The target was the universal stress protein UspA from Micrococcales, or possibly one domain of it. The site spanned two helices and the loops and strands beside them, and the binder was an antibody Fv, numbered sequentially along each chain.

Target: MTIIVGYTPTPEGEAALEHSLKEAHNHGDELLVVNVSSRSDPPDTTFATDTELDAVRARLEGEGIRYSLRQLVRGKDPAEEILGLAKELDVRGIVIGVRHRTPVGKLLLGSNSQRILLEATCPVIAVKAAKKER

Starting design: VH: QVQLVQSGAEVKKPGSSVKVSCKASGYNFTSGLLNWVRQAPGQGLEWMGWISPKWGITYYNPKFKGRVTITADKSTSTAYMELSSLRSEDTAVYYCARQSNDIPLTYWGQGTTVTVSS VL: DIVMTQSPDSLAVSLGERATINCRSSQSLLGIDGVGYLEWYQQKPGQPPKLLIYKASNRASGVPDRFSGSGSGTDFTLTISSLQAEDVAVYYCFHGVSRQRTFGGGTKVEIK

In silico complex, binder last:
């Protein structure tokens, strides 16, 4: 089966990727890594640069799992793209990153993460960034 | 320069256990999977199981019904395969084989002959 | 479980002639990229197996051009276009697309 990870070059995006690699090994799944921007000029700030994508590709190659890396620039929001792929591929689940928050405020879920959690028809795993030192 | 160097040949009695080592060098030991494969005399290749040293995740060929245990020691870059309750049918050459990228058995150890006889 | 069926069990071919080995999987070996994830290994007596072909059709480093792989989803072929004396060996197909890995039964290639 397939696991989709919504990747961003952020601490939470890296944590999501790390978790999805473990799950792919544990289940024998292939991994679809998706990085989406709604705009091309300028792209969204969470759109990976060529250097960042090369690093992701090198990491995926080092894990030795079957994978696909898709970077998409579309007029759609990123959540709709990820949800559409999940339905089309009948995936095991979607892995997304969420920001780790201090006790001052609410857990900040971006609009894309909220939409994926509410609208997905498959399991969704929300992964927090690695804890900061205390 | 990837190398997989296995422990030496062993002669065992039925009912005992054998533990074969596979020392890895020339790559990041925690990267990818390490497989164990055996071959009885005159027979084909038989996959036994794999370990991910990074995650400690293992998966075994059900044929062995819990007789096989695969472990890894990251501090020495060494994987181990232990086969218990040995039978004469377990007489074989045992190989470790390392995954490189998405190719499961790119690099092979030299093999370890295990002979089970009374 | 993905069952790997290899044929023939043995094959005798004259030097310089074409050898063809078939492998069938009980389930598709295609990834999302449309690539068939099947390997071919060569084993000579007293030696560990050697990788020949990966991802159905890619030759491993140092493998002569006379070796070629082809196939789709469930049906795969290894071809030796002009058999040489050093090609006498047992050939295995293999998949690692699931947690369980599986070899084909092997094909012994001999000179006629």
């Amino acid at each position: 089966m397939t696991i989709i990870v919504g990747y961003t070059p952020t601490p939470e995006g890296e944590a999501a990727l790390e978790h999805s690699l473990k799950e792919a090994h544990n289940h024998g799944d292939e991994l679809l890594v998706v990085n989406v921007s709604s705009r091309s000029d300028p792209p969204d700030t969470t759109f990976a640069t060529d250097t960042e994508l090369d690093a992701v590709r090198a990491r995926l190659e080092g894990e030795g799992i079957r994978y696909s890396l898709r970077q998409l620039v579309r007029g759609k929001d990123p959540a709709e793209e990820i949800l559409g792929l999940a339905k089309e591929l009948d995936v095991r689940g979607i892995v997304i990153g969420v920001r780790h928050r201090t006790p001052v405020g609410k857990l900040l879920l971006g609009s894309n993460s909220q939409r994926i959690l509410l609208e997905a028809t498959c399991p969704v795993i929300a992964v927090k960034a690695a804890k900061k030192e205390r | 320069q990837v190398q997989l160097v296995q422990s030496g040949a062993e002669v065992k009695k039925p009912g005992s256990s054998v533990k074969v080592s596979c020392k890895a060098s020339g790559y990041n030991f925690t990267s990818g999977l390490l497989n164990w494969v055996r071959q009885a005399p005159g027979q084909g290749l038989e996959w036994m199981g794999w370990i991910s040293p990074k995650w400690g995740i293992t998966y075994y060929n059900p044929k062995f019904k819990g007789r096989v245990t695969i472990t890894a020691d990251k501090s020495t870059s060494t994987a181990y395969m232990e086969l218990s309750s040995l039978r004469s049918e377990d007489t074989a050459v045992y190989y470790c084989a390392r995954q490189s990228n998405d190719i499961p058995l790119t690099y092979w150890g030299q093999g370890t002959t295990v002979t089970v006889s009374s | 479980d993905i069952v790997m069926t290899q044929s023939p069990d043995s094959l005798a071919v004259s030097l310089g002639e074409r050898a063809t080995i078939n492998c069938r999987s009980s389930q598709s070996l295609l990834g999302i990229d449309g690539v068939g994830y099947l390997e071919w290994y060569q084993q000579k007596p007293g030696q560990p197996p050697k990788l020949l072909i990966y991802k159905a059709s890619n030759r491993a480093s140092g493998v002569p051009d006379r070796f070629s792989g082809s196939g789709s989803g469930t049906d795969f072929t290894l071809t030796i276009s002009s058999l040489q004396a050093e090609d006498v060996a047992v050939y295995y197909c293999f998949h690692g697309v699931s947690r369980q890995r599986t070899f084909g039964g092997g094909t012994k290639v001999e000179i006629k």

All structures and binding outcomes here were predictions from modeled interfaces, not measurements. Binder residues carry VH or VL, and unlabeled residues belong to the target. Each variant was built on and compared with the incumbent, the best design so far.

The first variant was VH N101H, in CDR-H3, where the asparagine rested against E61. With this mutation, the model suggested, the binder might well bind the target just as before. Histidine leaned on the same glutamate and apparently added nothing, so the starting design stayed.

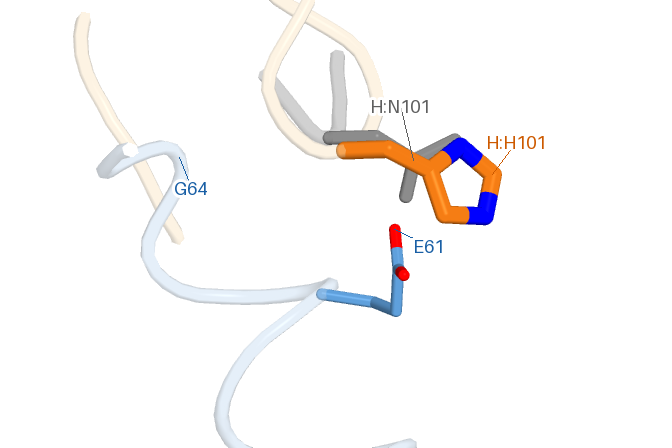
VH N101H near E61 and G64, with the old side chain gray, the new one orange and target residues blue. Dashes in these pictures mark polar contacts in a single prediction; the text follows the consensus of the predictions, so the two can differ.

Next came VH S31Q + W55D + D102L with VL R99L. VH S31 had hydrogen-bonded to the G62 backbone, VH W55 lay on E18, K22 and H25, and VH D102 sat near the like-charged E61. VL R99 bonded to the N26 backbone and lay along H27 and G28. This variant was predicted to bind far less strongly, and could not be placed reliably. Losing two large contact residues was a plausible cause, though neither was tested alone.

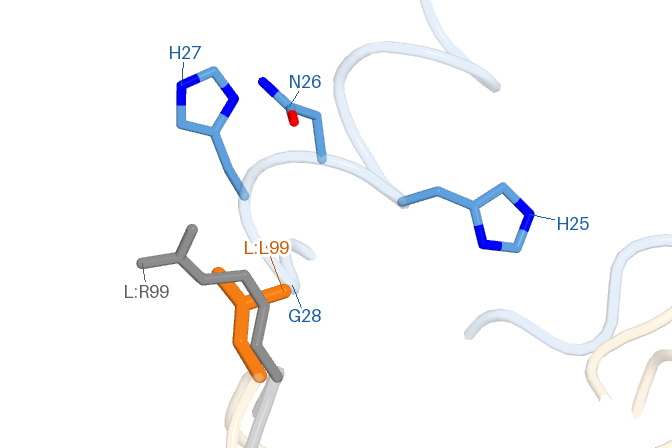
VL R99L, laid onto the earlier pose, with H25, N26, H27 and G28.

VH L33K + I57E with VL L30M + D33A replaced VH residues resting on H25 and N26, and VL residues grazing R66 and S68. The set likely made a much looser binder in the model. The lysine hydrogen-bonded to H25, the glutamate still met N26 and the new VL residues touched little, which did not explain the drop.

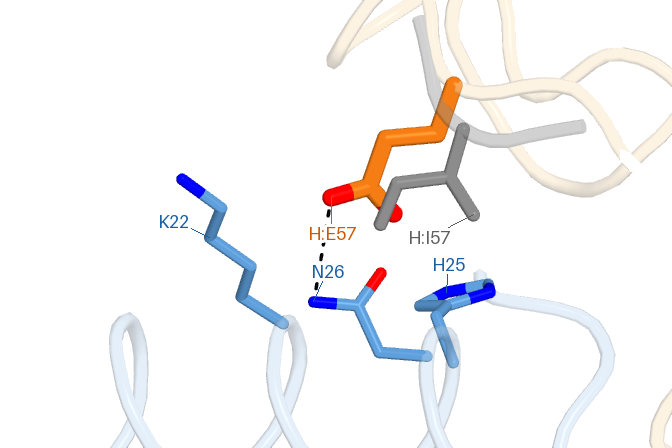
VH I57E with K22, H25 and N26.

VH I57S shortened the CDR-H2 residue that sat against N26. With it, the binder was expected to bind less avidly. Serine only brushed H25, and although VH W55 gained a hydrogen bond to E63, the lost cover over N26 probably mattered more.

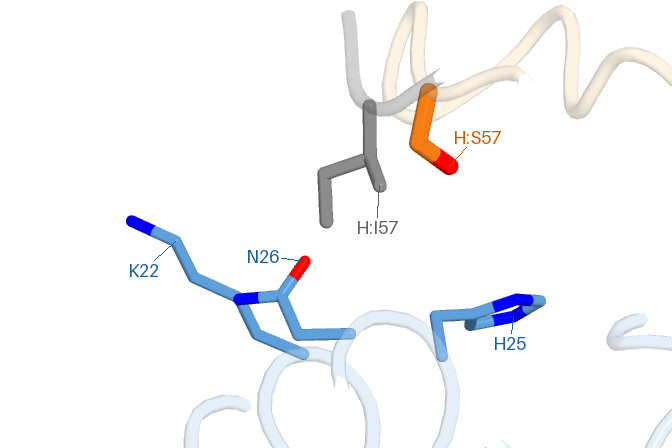
VH I57S with K22, H25 and N26.

VL G31K put a side chain on a CDR-L1 glycine that hardly reached E30 and R66. The variant seemed, by prediction, to bind far less strongly. Yet lysine lay against both residues and formed a salt bridge with E30. The contacts did not account for the result, though this loop position might simply have tolerated bulk poorly.

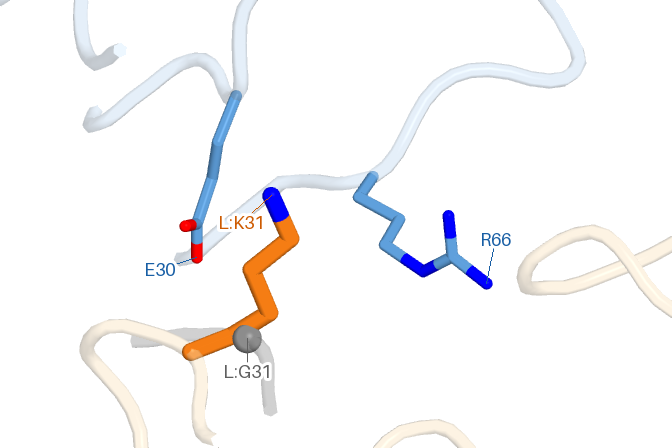
VL G31K with E30 and R66.

VH L33R + D102M with VL L30P + D33R altered the leucine on H25, the aspartate near E61 and the light contacts with R66 and S68. Together they likely made a far looser binder, as computed. No dependable pose emerged, so no single mutation could be blamed.

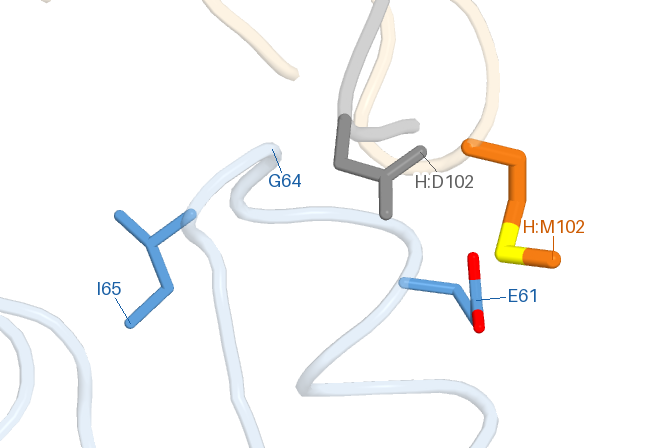
VH D102M, laid onto the earlier pose, with E61, G64 and I65.

VH L33K was then tried alone, replacing the CDR-H1 leucine against H25. With it, the model indicated, the binder might well bind more avidly, and it became the incumbent. Lysine kept that packing and hydrogen-bonded to H25 and the G64 backbone. VH W55 gained bonds to H25 and E63, while VH K54 lost its salt bridge to E18. A long aliphatic chain with a donor tip apparently suited this spot, suggesting that the earlier set containing it had suffered from its other mutations.

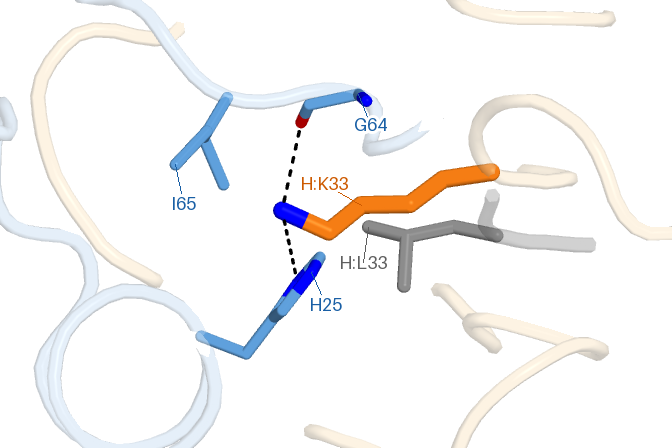
VH L33K with H25, G64 and I65.

VL I32R changed a CDR-L1 residue nestled against T2, E30, L32 and L89, its backbone bonded to E30. This variant was predicted to bind far less strongly. Arginine hydrogen-bonded to T2 and the L89 backbone but left L32, and the VH grip on H25 loosened. The leucine-lined patch probably preferred a compact hydrophobe.

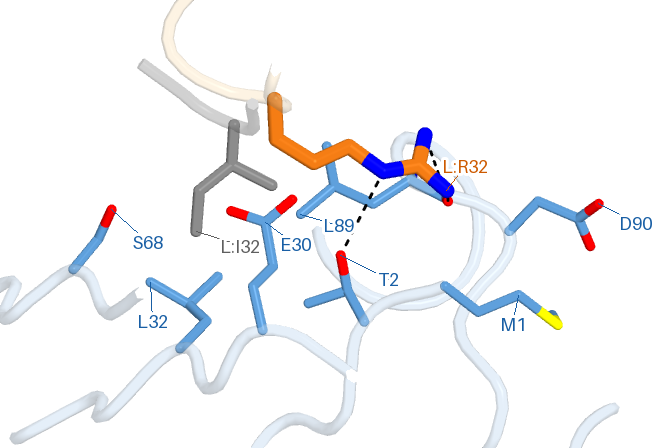
VL I32R with T2, E30, L32, S68 and L89.

VH N101H returned alongside VL G31S + V35I + V97F. VH N101 now just skimmed E61 and G64, VL G31 skimmed E30 and R66, VL V35 had no lasting contact, and VL V97 lay on R66 with a backbone hydrogen bond to it. The combination likely made a tighter binder in the model, and all four were carried forward.

Histidine bonded to E61 and, backbone to backbone, to E61 and G64. Phenylalanine kept the hold on R66, while the serine and isoleucine touched little or nothing. VL D33 gained a hydrogen bond to S68 and a salt bridge to R70. Better seating of both loops might explain the gain, but no one mutation could be credited.

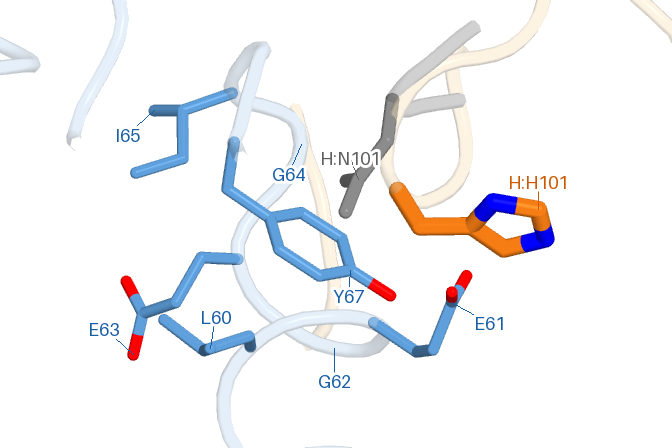
VH N101H with the stretch from L60 to I65, and Y67.

VH S100V replaced a CDR-H3 serine in slight contact with G64. With it, the binder was expected to bind just as before, and the incumbent stayed. Valine found no stable partner, suggesting that this side chain contributed little.

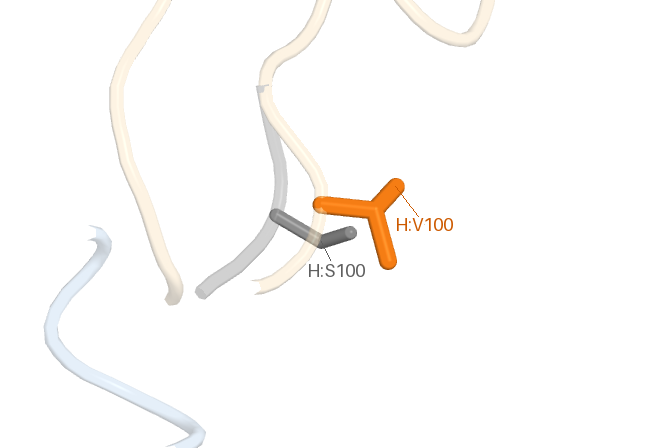
VH S100V, with no target residue close enough to draw.

VH W55E + I57N with VL Y37Q + R99S came next. The tryptophan had covered E18, L21, K22 and H25, the isoleucine grazed that same helix, the tyrosine lay on R66, and the arginine followed N26 through G28. The variant seemed far weaker in predicted binding and had no trustworthy pose. Stripping several large side chains, while putting an acid near E18 and E63, probably removed too much support.

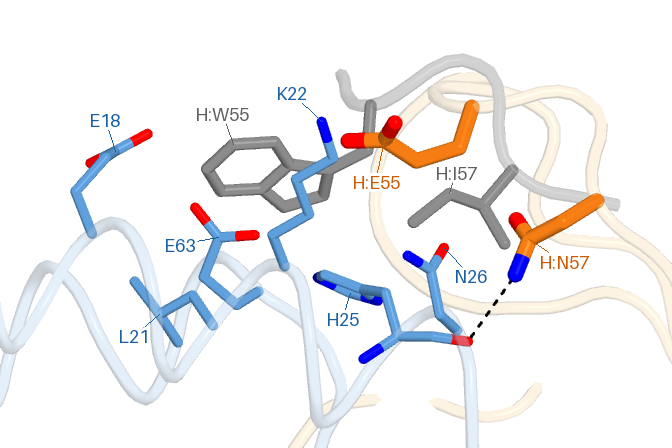
VH W55E + I57N with E18, L21, K22, H25, N26 and E63.

VH S52V changed a CDR-H2 serine that only just reached H25. It likely made a tighter binder, as modeled, and became the incumbent. Valine packed against H25, VH K54 regained E18, and VH Q99 moved its hydrogen bond from the G64 backbone to that of G62. VH W55 gave up its bonds to H25 and E63, so snug nonpolar contact with the histidine appeared to be worth more.

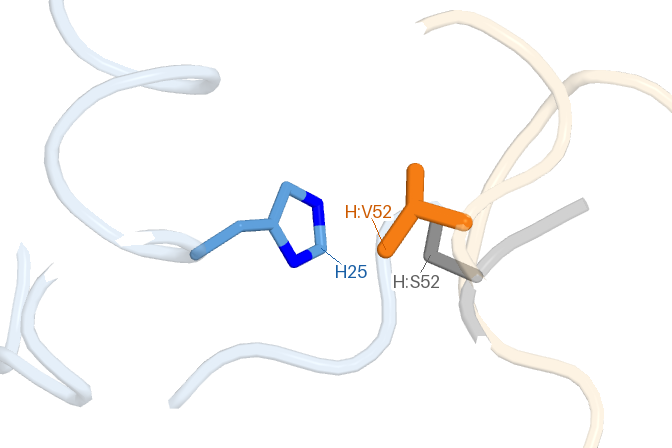
VH S52V with H25.

VH W50N replaced a tryptophan that also only grazed H25. With it, the binder was predicted to bind less avidly. Asparagine made no steady contact, VH K33 lost its bond to H25, VH W55 left E18, and VH Q99 let go of G62. The big ring had probably been bracing its neighbors.

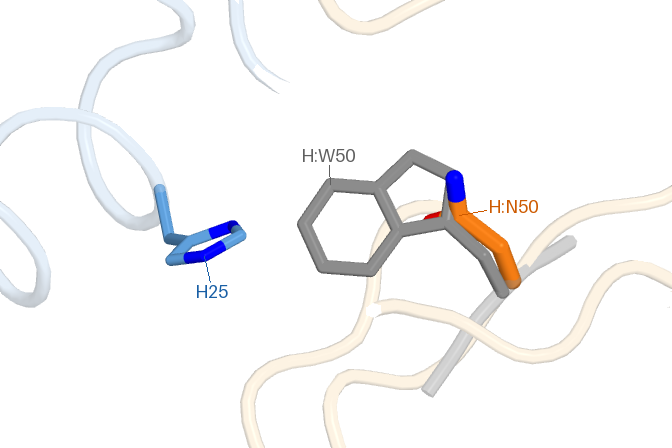
VH W50N with H25.

VH S100K revisited the CDR-H3 serine, now faintly touching E61. The variant seemed to bind about as strongly as the incumbent in the model, and was not kept. Lysine formed no salt bridge with E61, which again suggested a peripheral position.

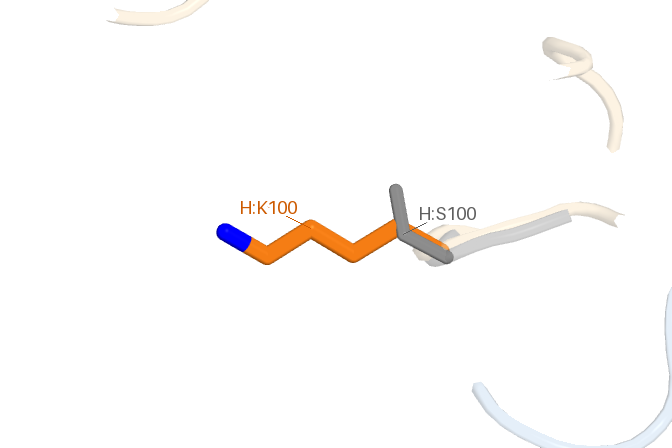
VH S100K, with no target residue close enough to draw.

VH R98N + D102F with VL S31T + S98M followed. VH R98 had bonded to the G62 backbone, VH D102 paired backbones with I65 and lay on Y67, and the VL serines brushed E30 and G28. The set likely made a looser binder, by prediction. Asparagine lost contact, phenylalanine lay on A58 and E61 instead, threonine packed against E30, and methionine touched little. VL K55 gained a salt bridge to E61, but VH G32 and VH Q99 both released G62, so disrupted backbone bonding was a plausible cause.

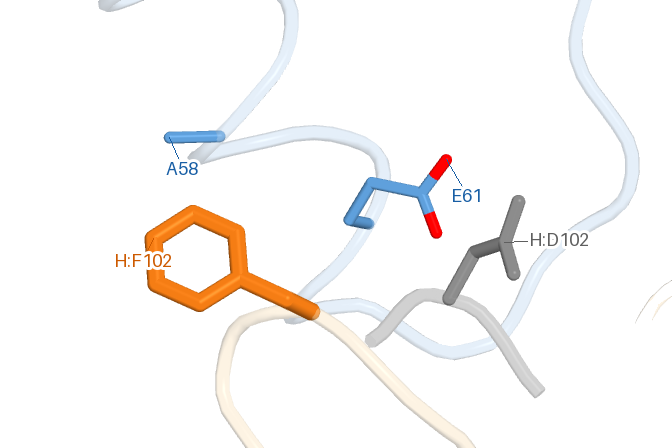
VH D102F with A58 and E61, the old binder laid onto the new pose.

VH G32T + R98I with VL F97M + R99T changed two VH residues bonded to the G62 backbone, the phenylalanine on R66 and the arginine along N26 through G28. With these, the binder was expected to bind far less avidly. Both new VH residues lost contact, methionine lay on I65 and R66 without the backbone bond, and VL T99 reached only G28. Weakening several anchors at once probably explained it.

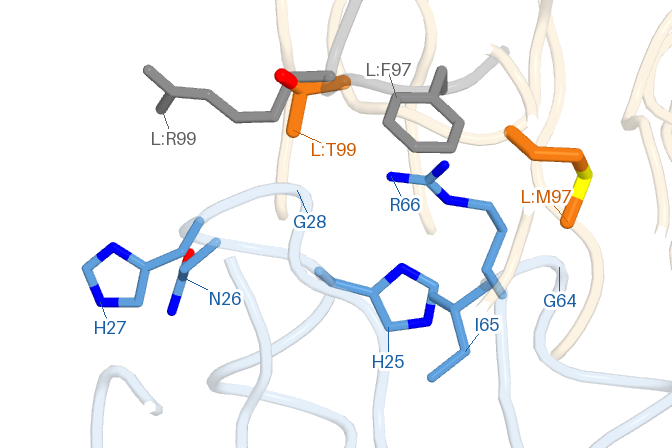
VL R99T + F97M with H25 through G28 and G64 through R66.

VL S31Y + G96T + F97I + R99L altered light contacts with E30 and R66, along with the same phenylalanine and arginine. The variant was predicted to bind far less strongly. Tyrosine bonded to E30 and threonine's backbone to R66, but isoleucine hardly reached R66, and leucine kept H27 and G28 without the N26 bond. VH D102 lost I65 and Y67, and VL I32 lost its E30 bond, suggesting that the interface had shifted.

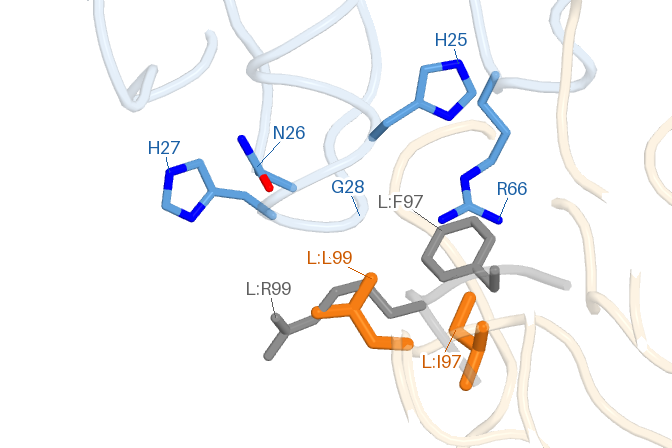
VL R99L + F97I with H25 through G28, and R66.

The best design overall carried VH L33K + S52V + N101H and VL G31S + V35I + V97F. It was predicted to bind far better than the start, with a confidently modeled interface.

Final design: VH: QVQLVQSGAEVKKPGSSVKVSCKASGYNFTSGKLNWVRQAPGQGLEWMGWIVPKWGITYYNPKFKGRVTITADKSTSTAYMELSSLRSEDTAVYYCARQSHDIPLTYWGQGTTVTVSS VL: DIVMTQSPDSLAVSLGERATINCRSSQSLLSIDGIGYLEWYQQKPGQPPKLLIYKASNRASGVPDRFSGSGSGTDFTLTISSLQAEDVAVYYCFHGFSRQRTFGGGTKVEIK

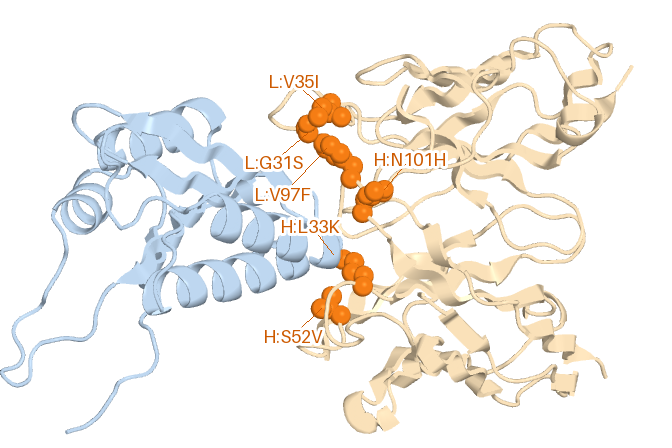
The final complex, with the target pale blue, the binder pale orange and the changed side chains as orange spheres.

Overall, the predictions favored surrounding H25 with a lysine at VH 33, a small hydrophobe at VH 52 and tryptophan at VH 55, apparently braced by VH W50. They favored backbone hydrogen bonding along G62 to I65, through VH S31, G32, K33, R98, Q99 and D102. On the VL side, they favored a compact hydrophobe at 32 against L32 and L89, an acid at 33 facing R70, aromatics at 37 and 97 on R66, and arginine at 99 along the N26 loop, although most of these were only changed in groups.

VH 100 was indifferent to the residues tried. The things to avoid were bulk at VL 31, arginine at VL 32, small polar replacements at VH 50 or 57, and trading away several anchors together. A new salt bridge or hydrogen bond was no guarantee of better predicted binding.